# Reading a minibinder's interface with RsmD

The starting design is a 76-residue minibinder that lays two helices against its target, the 16S rRNA (guanine(966)-N(2))-methyltransferase RsmD from Chloroflexota. Nothing here was measured in an experiment: structures and binding effects alike are computed predictions.

Target sequence: MRVVAGEAKGRKLKSPKTPGTRPIIDRVKTALFDILATRIRGTRFLDLFAGTGSVGIEALSRGATFATFIEMNGSVLKLVRENLAITGLLARAETIRADAFKFLQTHAVPNHTGMPLTRAPYDIIYVAPPQYQKLAAHALEMLDSSPLVSDTSLVIVQVHPKEREDVLAVALARLLLRDERRYGSTLLMFYEVKREKSIDVDTTTTS

Starting binder: ERGMTPREILEEYREVMRAVYERYRERKRRIVRNYPRGEARKYLKAAFEFYLEQAREIAELHADFLREAERRERRR

Here is the predicted structure of the unmutated complex.
């Protein structure tokens, strides 16, 4: 697997000998970042189910300011750190050995003022869990109420097309599906926070 | 292709550790700003423990790189 574009373009990424998750294929990764285009620049990126870190590393290479990588498997996470070091991106990354849902839970506690918690929100959140356990739907539900999601955040869900209906069944208060793209056995679903419509107020009020 | 030299490894280590420490400092500032003193204590402890964990993992990684690089240099 290889970094496709940006400051680390062409660098080979190490992969685990026994993969725990299905890696994104290079063509799908290219398509994803073509859709994101310049939106990736200057962003804080969350790779919530990092695996080999391919997507988060690509984001950094293409101009994300910072990326957090969540991975439960310690040996896989060490491989992510190695890939970040050999691509020269490690200083702009944070790697956390954690269950993704525990990580989201830890950041769900509101502060006393309603201000951001100990961690700033992410501009782009990438959600590509293992198949077949409704994990994407569960993560999306937690993100819908999470302080890690700001009003300008983009949440990207990667699932098998057969899981689409499970993801759509989630009741969401903030997030709205804006777009989806299918690439063979991969479906990308793009969520943004609902915009509040301005209340029509007659500014010519009689004084 | 060729790995990093010991000098390059140490330079990267310093850069990465500086970034980790600065993120830890920023996290402390956010905690103090957003929580009452008594409640902030548990979050400050957690932030420090996370910093120590990150620092250890990065040090271990670069120690591995240094051992590999020194073996290459001894072989000429």
């Amino acid at each position: 697997m290889r970094v496709v574009a940006g400051e680390a373009k062409g660098r080979k990424l190490k992969s685990p000998k026994t993969p725990g998750t299905r890696p994104i294929i290079d063509r799908v990764k290219t398509a994803l970042f073509d859709i994101l285009a310049t939106r990736i620049r200057g962003t804080r990126f969350l790779d919530l189910f990092a695996g080999t870190g391919s997507v988060g590393i690509e984001a950094l290479s293409r101009g994300a300011t910072f990326a957090t990588f969540i991975e439960m498997n310690g040996s896989v996470l060490k491989l992510v750190r190695e890939n970040l070091a050999i691509t020269g991106l490690l200083a702009r990354a944070e790697t956390i050995r954690a269950d993704a849902f525990k990580f989201l839970q830890t950041h769900a506690v509101p502060n006393h003022t309603g201000m951001p918690l100990t961690r700033a929100p992410y501009d782009i959140i990438y959600v590509a869990p293992p198949q077949y356990q409704k994990l994407a739907a569960h993560a999306l539900e937690m993100l819908d109420s999470s302080p890690l999601v700001s009003d300008t955040s983009l949440v990207i869900v990667q699932v098998h097309p057969k899981e689409r209906e499970d993801v759509l069944a989630v009741a969401l208060a903030r997030l709205l599906l804006r777009d989806e793209r299918r690439y063979g056995s991969t479906l990308l679903m793009f969520y943004e926070v609902k915009r509040e419509k301005s209340i029509d107020v007659d500014t010519t009020t009689t004084s | 292709e060729r790995g990093m030299t010991p000098r390059e490894i140490l330079e990267e280590y310093r850069e990465v550790m500086r970034a980790v420490y600065e993120r830890y400092r920023e996290r402390k500032r956010r905690i103090v700003r957003n929580y009452p003193r008594g409640e902030a204590r548990k979050y400050l402890k957690a932030a420090f423990e996370f910093y120590l964990e990150q620092a250890r993992e990065i040090a271990e990684l670069h120690a591995d790189f240094l051992r590999e690089a020194e073996r290459r240099e001894r072989r000429r």

On the binder's first helix, Val16 and Ala19 rest against target Ala91, Arg23 hydrogen-bonds to the target backbone, and Arg27 pairs with target Glu94. Tyr35, in the connecting loop, meets target Asn111 and Leu117. On the second helix, Phe50 and Gln54 lie against a target strand, while Glu57 and Leu61 meet the target helix carrying Arg81.

Each mutant is made from, and compared with, the best design so far, called the incumbent. Residues belong to the binder unless marked as the target's.

## Around the target's strand and loops

What does Glu39Leu, early in the second helix, do? It is predicted to be harmless but no help, and is not kept. Neither side chain holds a lasting contact with the target. Nearby, Asn34 loses its hydrogen bond to target Asn111 at no apparent cost.

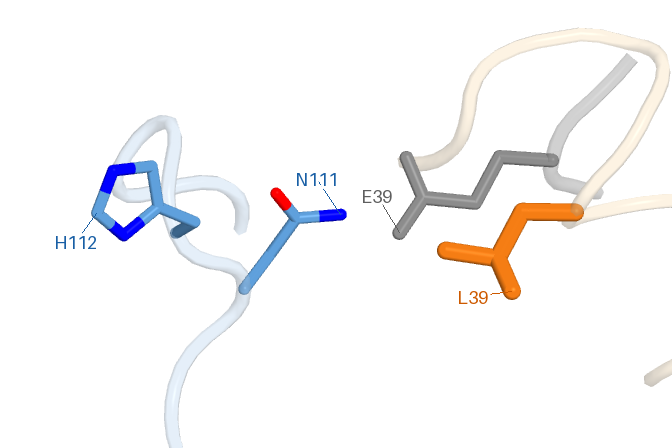
Glu39Leu near target Asn111 and His112, with the old side chain gray, the new one orange and target residues blue. Throughout, dashed lines are the polar contacts of just the one model drawn; the description keeps to bonds found in a majority of the models.

How does Arg23Met fare in the middle of the first helix? It comes out far behind in the prediction. Arginine lies against target Phe66 and hydrogen-bonds to the backbone of target Ala91 and Ala93, whereas the mutant cannot be placed reliably. Methionine is long and flexible but has no side-chain hydrogen-bond donor, which probably explains the loss.

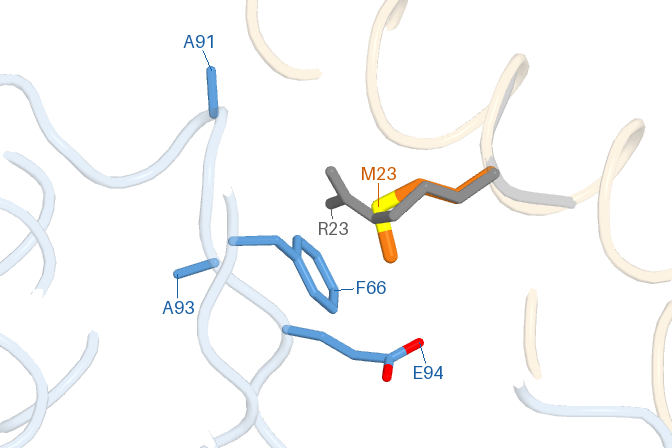
Arg23Met laid onto the earlier pose, with target Phe66, Ala91, Ala93 and Glu94.

What about Arg30Lys, two turns further on? This replacement is predicted to weaken binding greatly. Arg30 rests on target Ala120, and with lysine the binder's position becomes uncertain. Both are positive, so arginine's broad, flat tip may matter, though that modest contact hardly explains so large an effect.

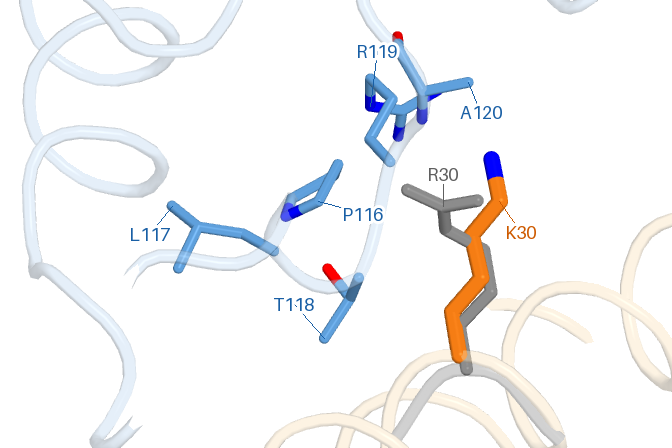
Arg30Lys laid onto the earlier pose, beside target Pro116 through Ala120.

On the second helix, what follows from Gln54Thr? It is predicted to be very harmful, leaving the starting design as the incumbent. Glutamine hydrogen-bonds to the backbone of target Thr95, and the mutant has no dependable bound arrangement. Threonine is also polar, but is probably too short to bridge the gap.

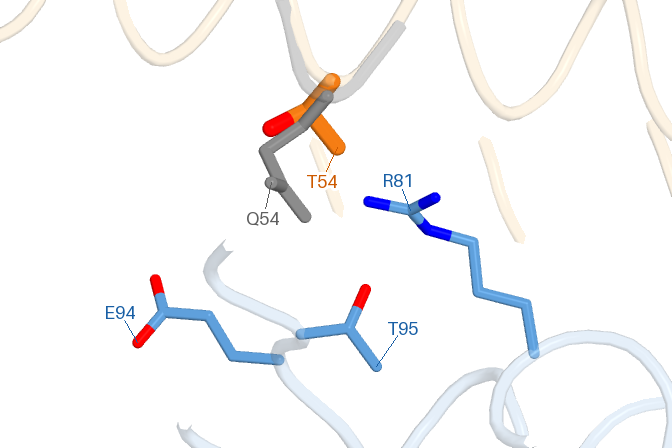
Gln54Thr laid onto the earlier pose, with target Arg81, Glu94 and Thr95.

Further along that helix, how does His62Tyr compare? It comes out ahead in the prediction and becomes the incumbent. Histidine only grazes target Leu90, while tyrosine settles against it, and the larger ring plausibly covers this nonpolar side chain better. The gain comes even though Glu12 and Glu15 lose their packing on target Ala85 and Ala91, respectively, and Asp64 loses its salt bridge to target Lys78.

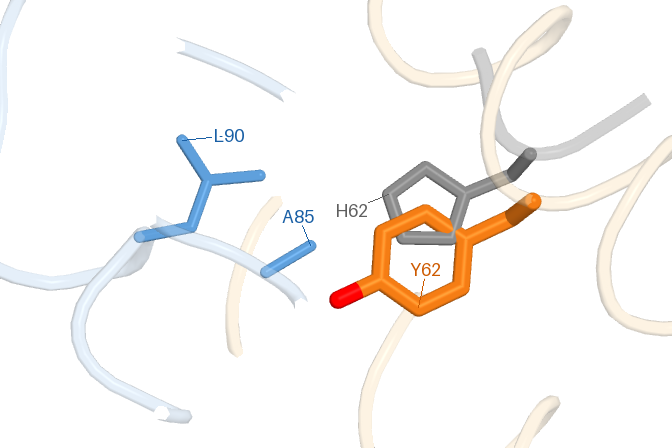
His62Tyr with target Ala85 and Leu90.

Does shortening an acid on the second helix, with Glu49Asp, matter? It is predicted to weaken binding and is dropped. Neither residue steadily touches the target, and Arg30 even gains a hydrogen bond to the backbone of target Leu117, so the contacts offer no explanation. Aspartate's poorer fit to helices is one possibility.

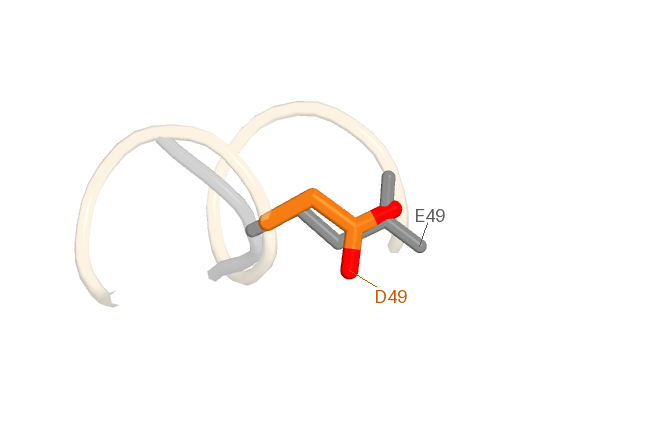
Glu49Asp, with no target residue close enough to draw.

What happens with Glu1Ile/Arg23Trp, at the chain's start and in the first helix? The pair falls far behind in the prediction. Glu1 has no stable contact to lose, but tryptophan replaces the arginine bonded to the target backbone, and no trustworthy placement emerges. Given Arg23Met, position 23 is the likelier cause, although this mutant does not separate the replacements.

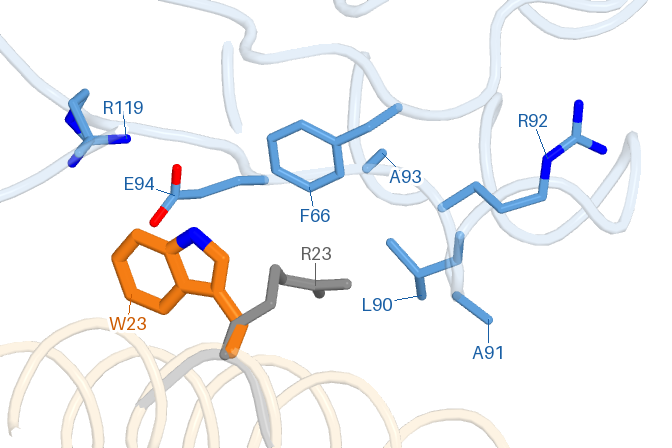
Arg23Trp laid onto the earlier pose, among target residues including Phe66, Ala91 and Ala93.

## Facing the target's helix

What does Glu68Arg, a charge reversal late in the second helix, bring? It is predicted to strengthen binding greatly, and joins Tyr62 in the incumbent. The glutamate has no steady partner, whereas arginine forms a salt bridge with target Glu82. It also approaches the positive target Lys14, but the new attraction appears to outweigh that repulsion.

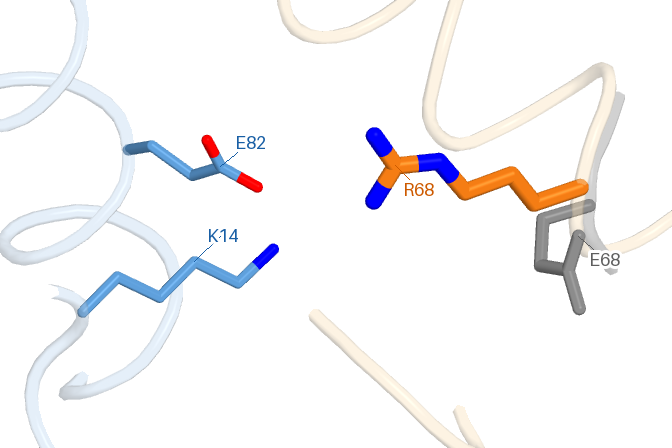
Glu68Arg with target Lys14 and Glu82.

And Leu61Asp, two turns earlier? This mutant lands far behind in the prediction, so leucine stays. Leu61 lies against target Arg81 and Glu82, while aspartate makes salt bridges to target Lys78 and Arg81. These probably cannot repay the lost packing and the cost of stripping water from an acid near target Glu82. Charged residues have hydrocarbon stems, which can make a nonpolar partner suitable.

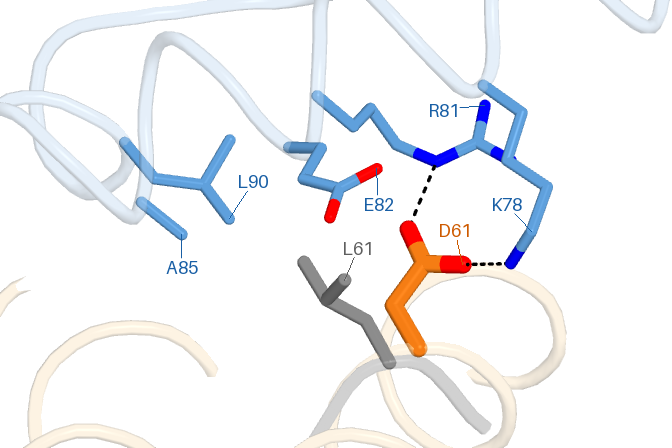
Leu61Asp with target Lys78, Arg81, Glu82, Ala85 and Leu90.

## The binder's N-terminus and first helix

How does the first helix take Arg25Leu? Predicted binding is essentially unchanged, and the incumbent stands. Neither residue engages the target steadily. Compare Arg23, just two places away: an arginine's value depends on what it can reach.

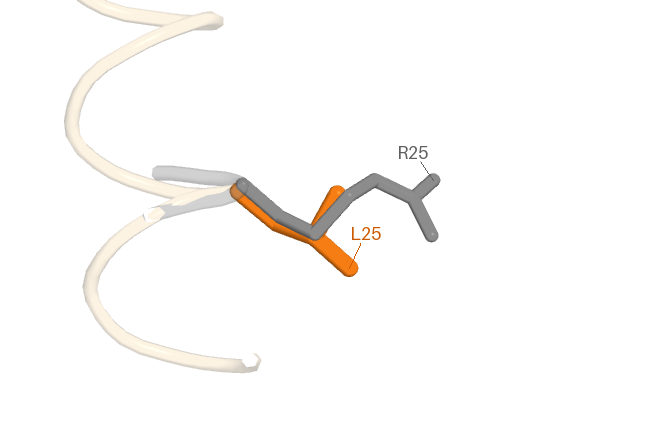
Arg25Leu, with no target residue within drawing range.

What comes of Glu1Asp/Tyr24His? Together they are predicted to be harmless, with no gain to carry forward. Either acid at position 1 merely brushes target Ile86, and neither ring at position 24, in the first helix, keeps hold of the target.

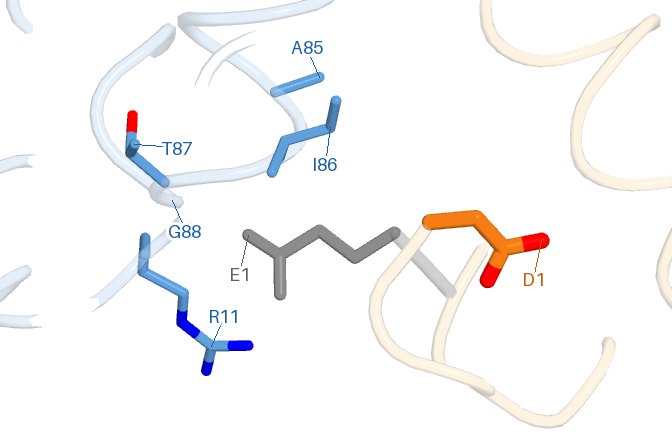
Glu1Asp with target Arg11 and Ala85 through Gly88.

What does Glu1Asp do alone? It draws level in the prediction and is likewise set aside. The faint touch on target Ile86 persists. This suggests that the preceding pair hides no large effects that cancel.

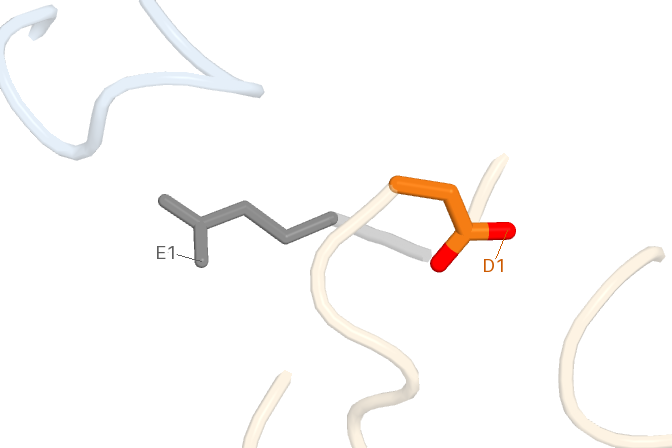
Glu1Asp with the old binder laid onto the new pose and no target residue near enough to draw.

Where does Glu12His/Arg23Val, both in the first helix, leave the design? The combination is predicted to weaken binding severely and is discarded. In the incumbent, Glu12 only skims target Ala85 while Arg23 bonds to the target backbone; the mutant cannot be positioned with confidence. Short, nonpolar valine cannot make those bonds, which fits the other Arg23 mutants, though His12 may contribute.

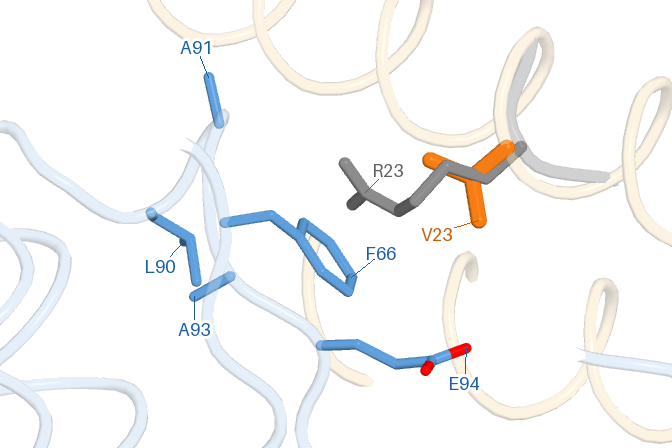
Arg23Val laid onto the earlier pose, with target Phe66, Leu90, Ala91, Ala93 and Glu94.

## Along the rim

What is the effect of Ala47Leu/Phe65Leu on the second helix? The pair is predicted to be helpful, and both replacements enter the incumbent. Position 47 has no steady target contact before or after. Leu65 touches target Ala85 more lightly than phenylalanine does, and Glu15 regains its packing on target Ala91. The helices may seat better, but the contacts give no clear reason, and neither replacement can take the credit alone.

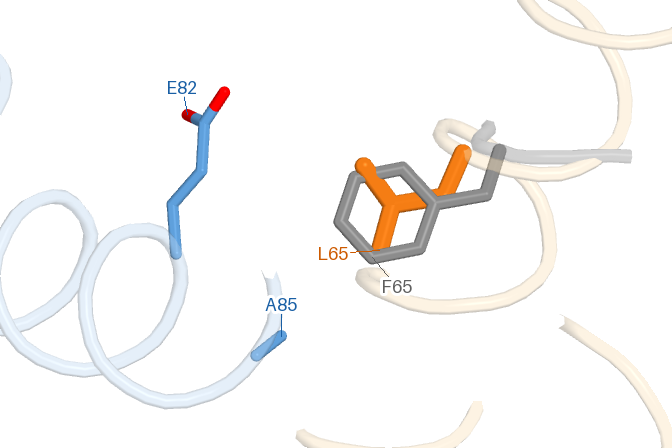
Phe65Leu with target Glu82 and Ala85.

Back on the first helix, how does Glu15Ile do? It ties with the incumbent in the prediction, so glutamate remains. Glu15 rests on target Ala91, which isoleucine scarcely reaches, suggesting that this contact contributes little.

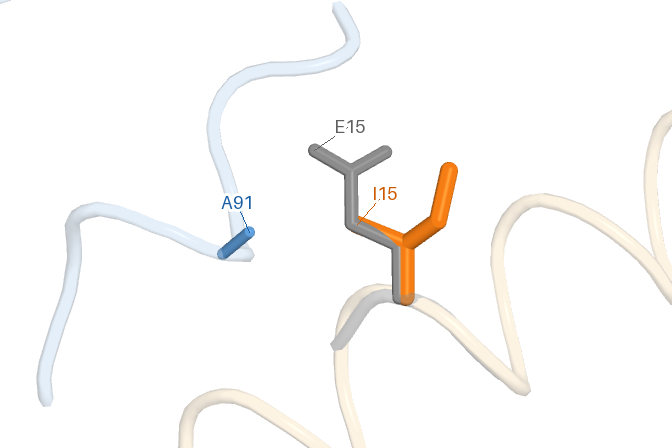
Glu15Ile beside target Ala91.

What does Tyr43Met change, early in the second helix? It is predicted to be neutral and is not adopted. Tyrosine leans on target Leu117, while methionine just grazes target Thr118. Elsewhere Leu61 gains packing on target Ala85, so the changes may offset each other or simply be minor.

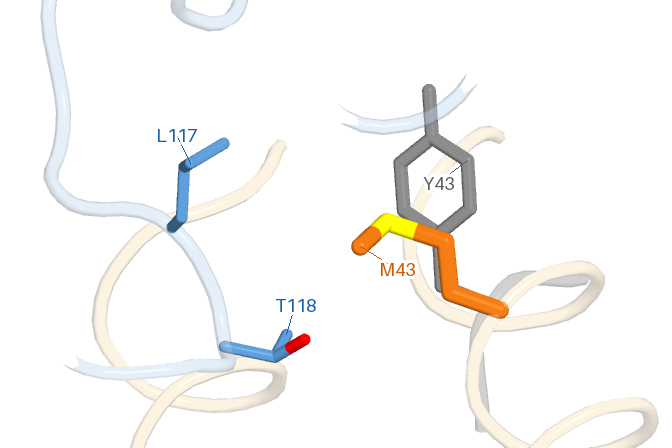
Tyr43Met with target Leu117 and Thr118.

## The whole interface

The best design overall is Ala47Leu/His62Tyr/Phe65Leu/Glu68Arg. It comes out far ahead of the start in the prediction, with a confidently modelled interface.

Final binder: ERGMTPREILEEYREVMRAVYERYRERKRRIVRNYPRGEARKYLKALFEFYLEQAREIAELYADLLRRAERRERRR

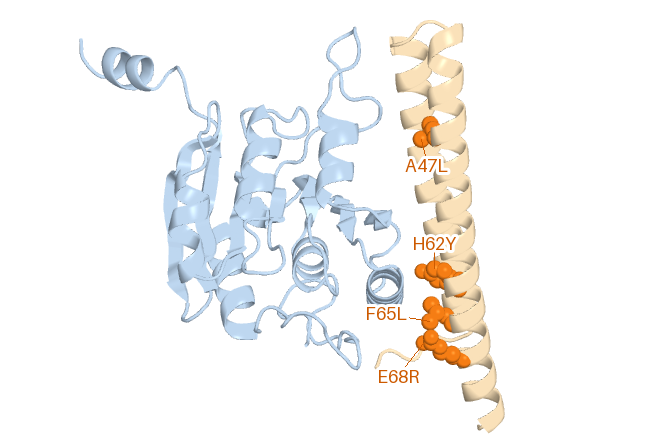
The final complex, with the target pale blue, the binder pale orange and side chains that differ from the start as orange spheres.

The predictions favor long polar side chains that reach the target's backbone: Arg23 for target Ala91 and Ala93, and Gln54 for target Thr95. They also favor an aromatic Tyr62 against target Leu90, a nonpolar Leu61 against target Arg81 and Glu82, and a positive Arg68 paired with target Glu82. Leu47 and Leu65 are supported only as a pair. Val16, Ala19, Ile31, Tyr35 and Phe50 supply further packing, and Arg27 and Glu57 supply salt bridges, though none is tested by replacement.

Positions 15, 25, 39 and 43 tolerate the replacements tried, without predicted benefit. The predictions argue against replacing Arg23, shortening Gln54, or trading Leu61's packing for an acid, even one that forms salt bridges. They also prefer arginine to lysine at 30 and glutamate to aspartate at 49, so preserving a charge is not enough to make a replacement safe.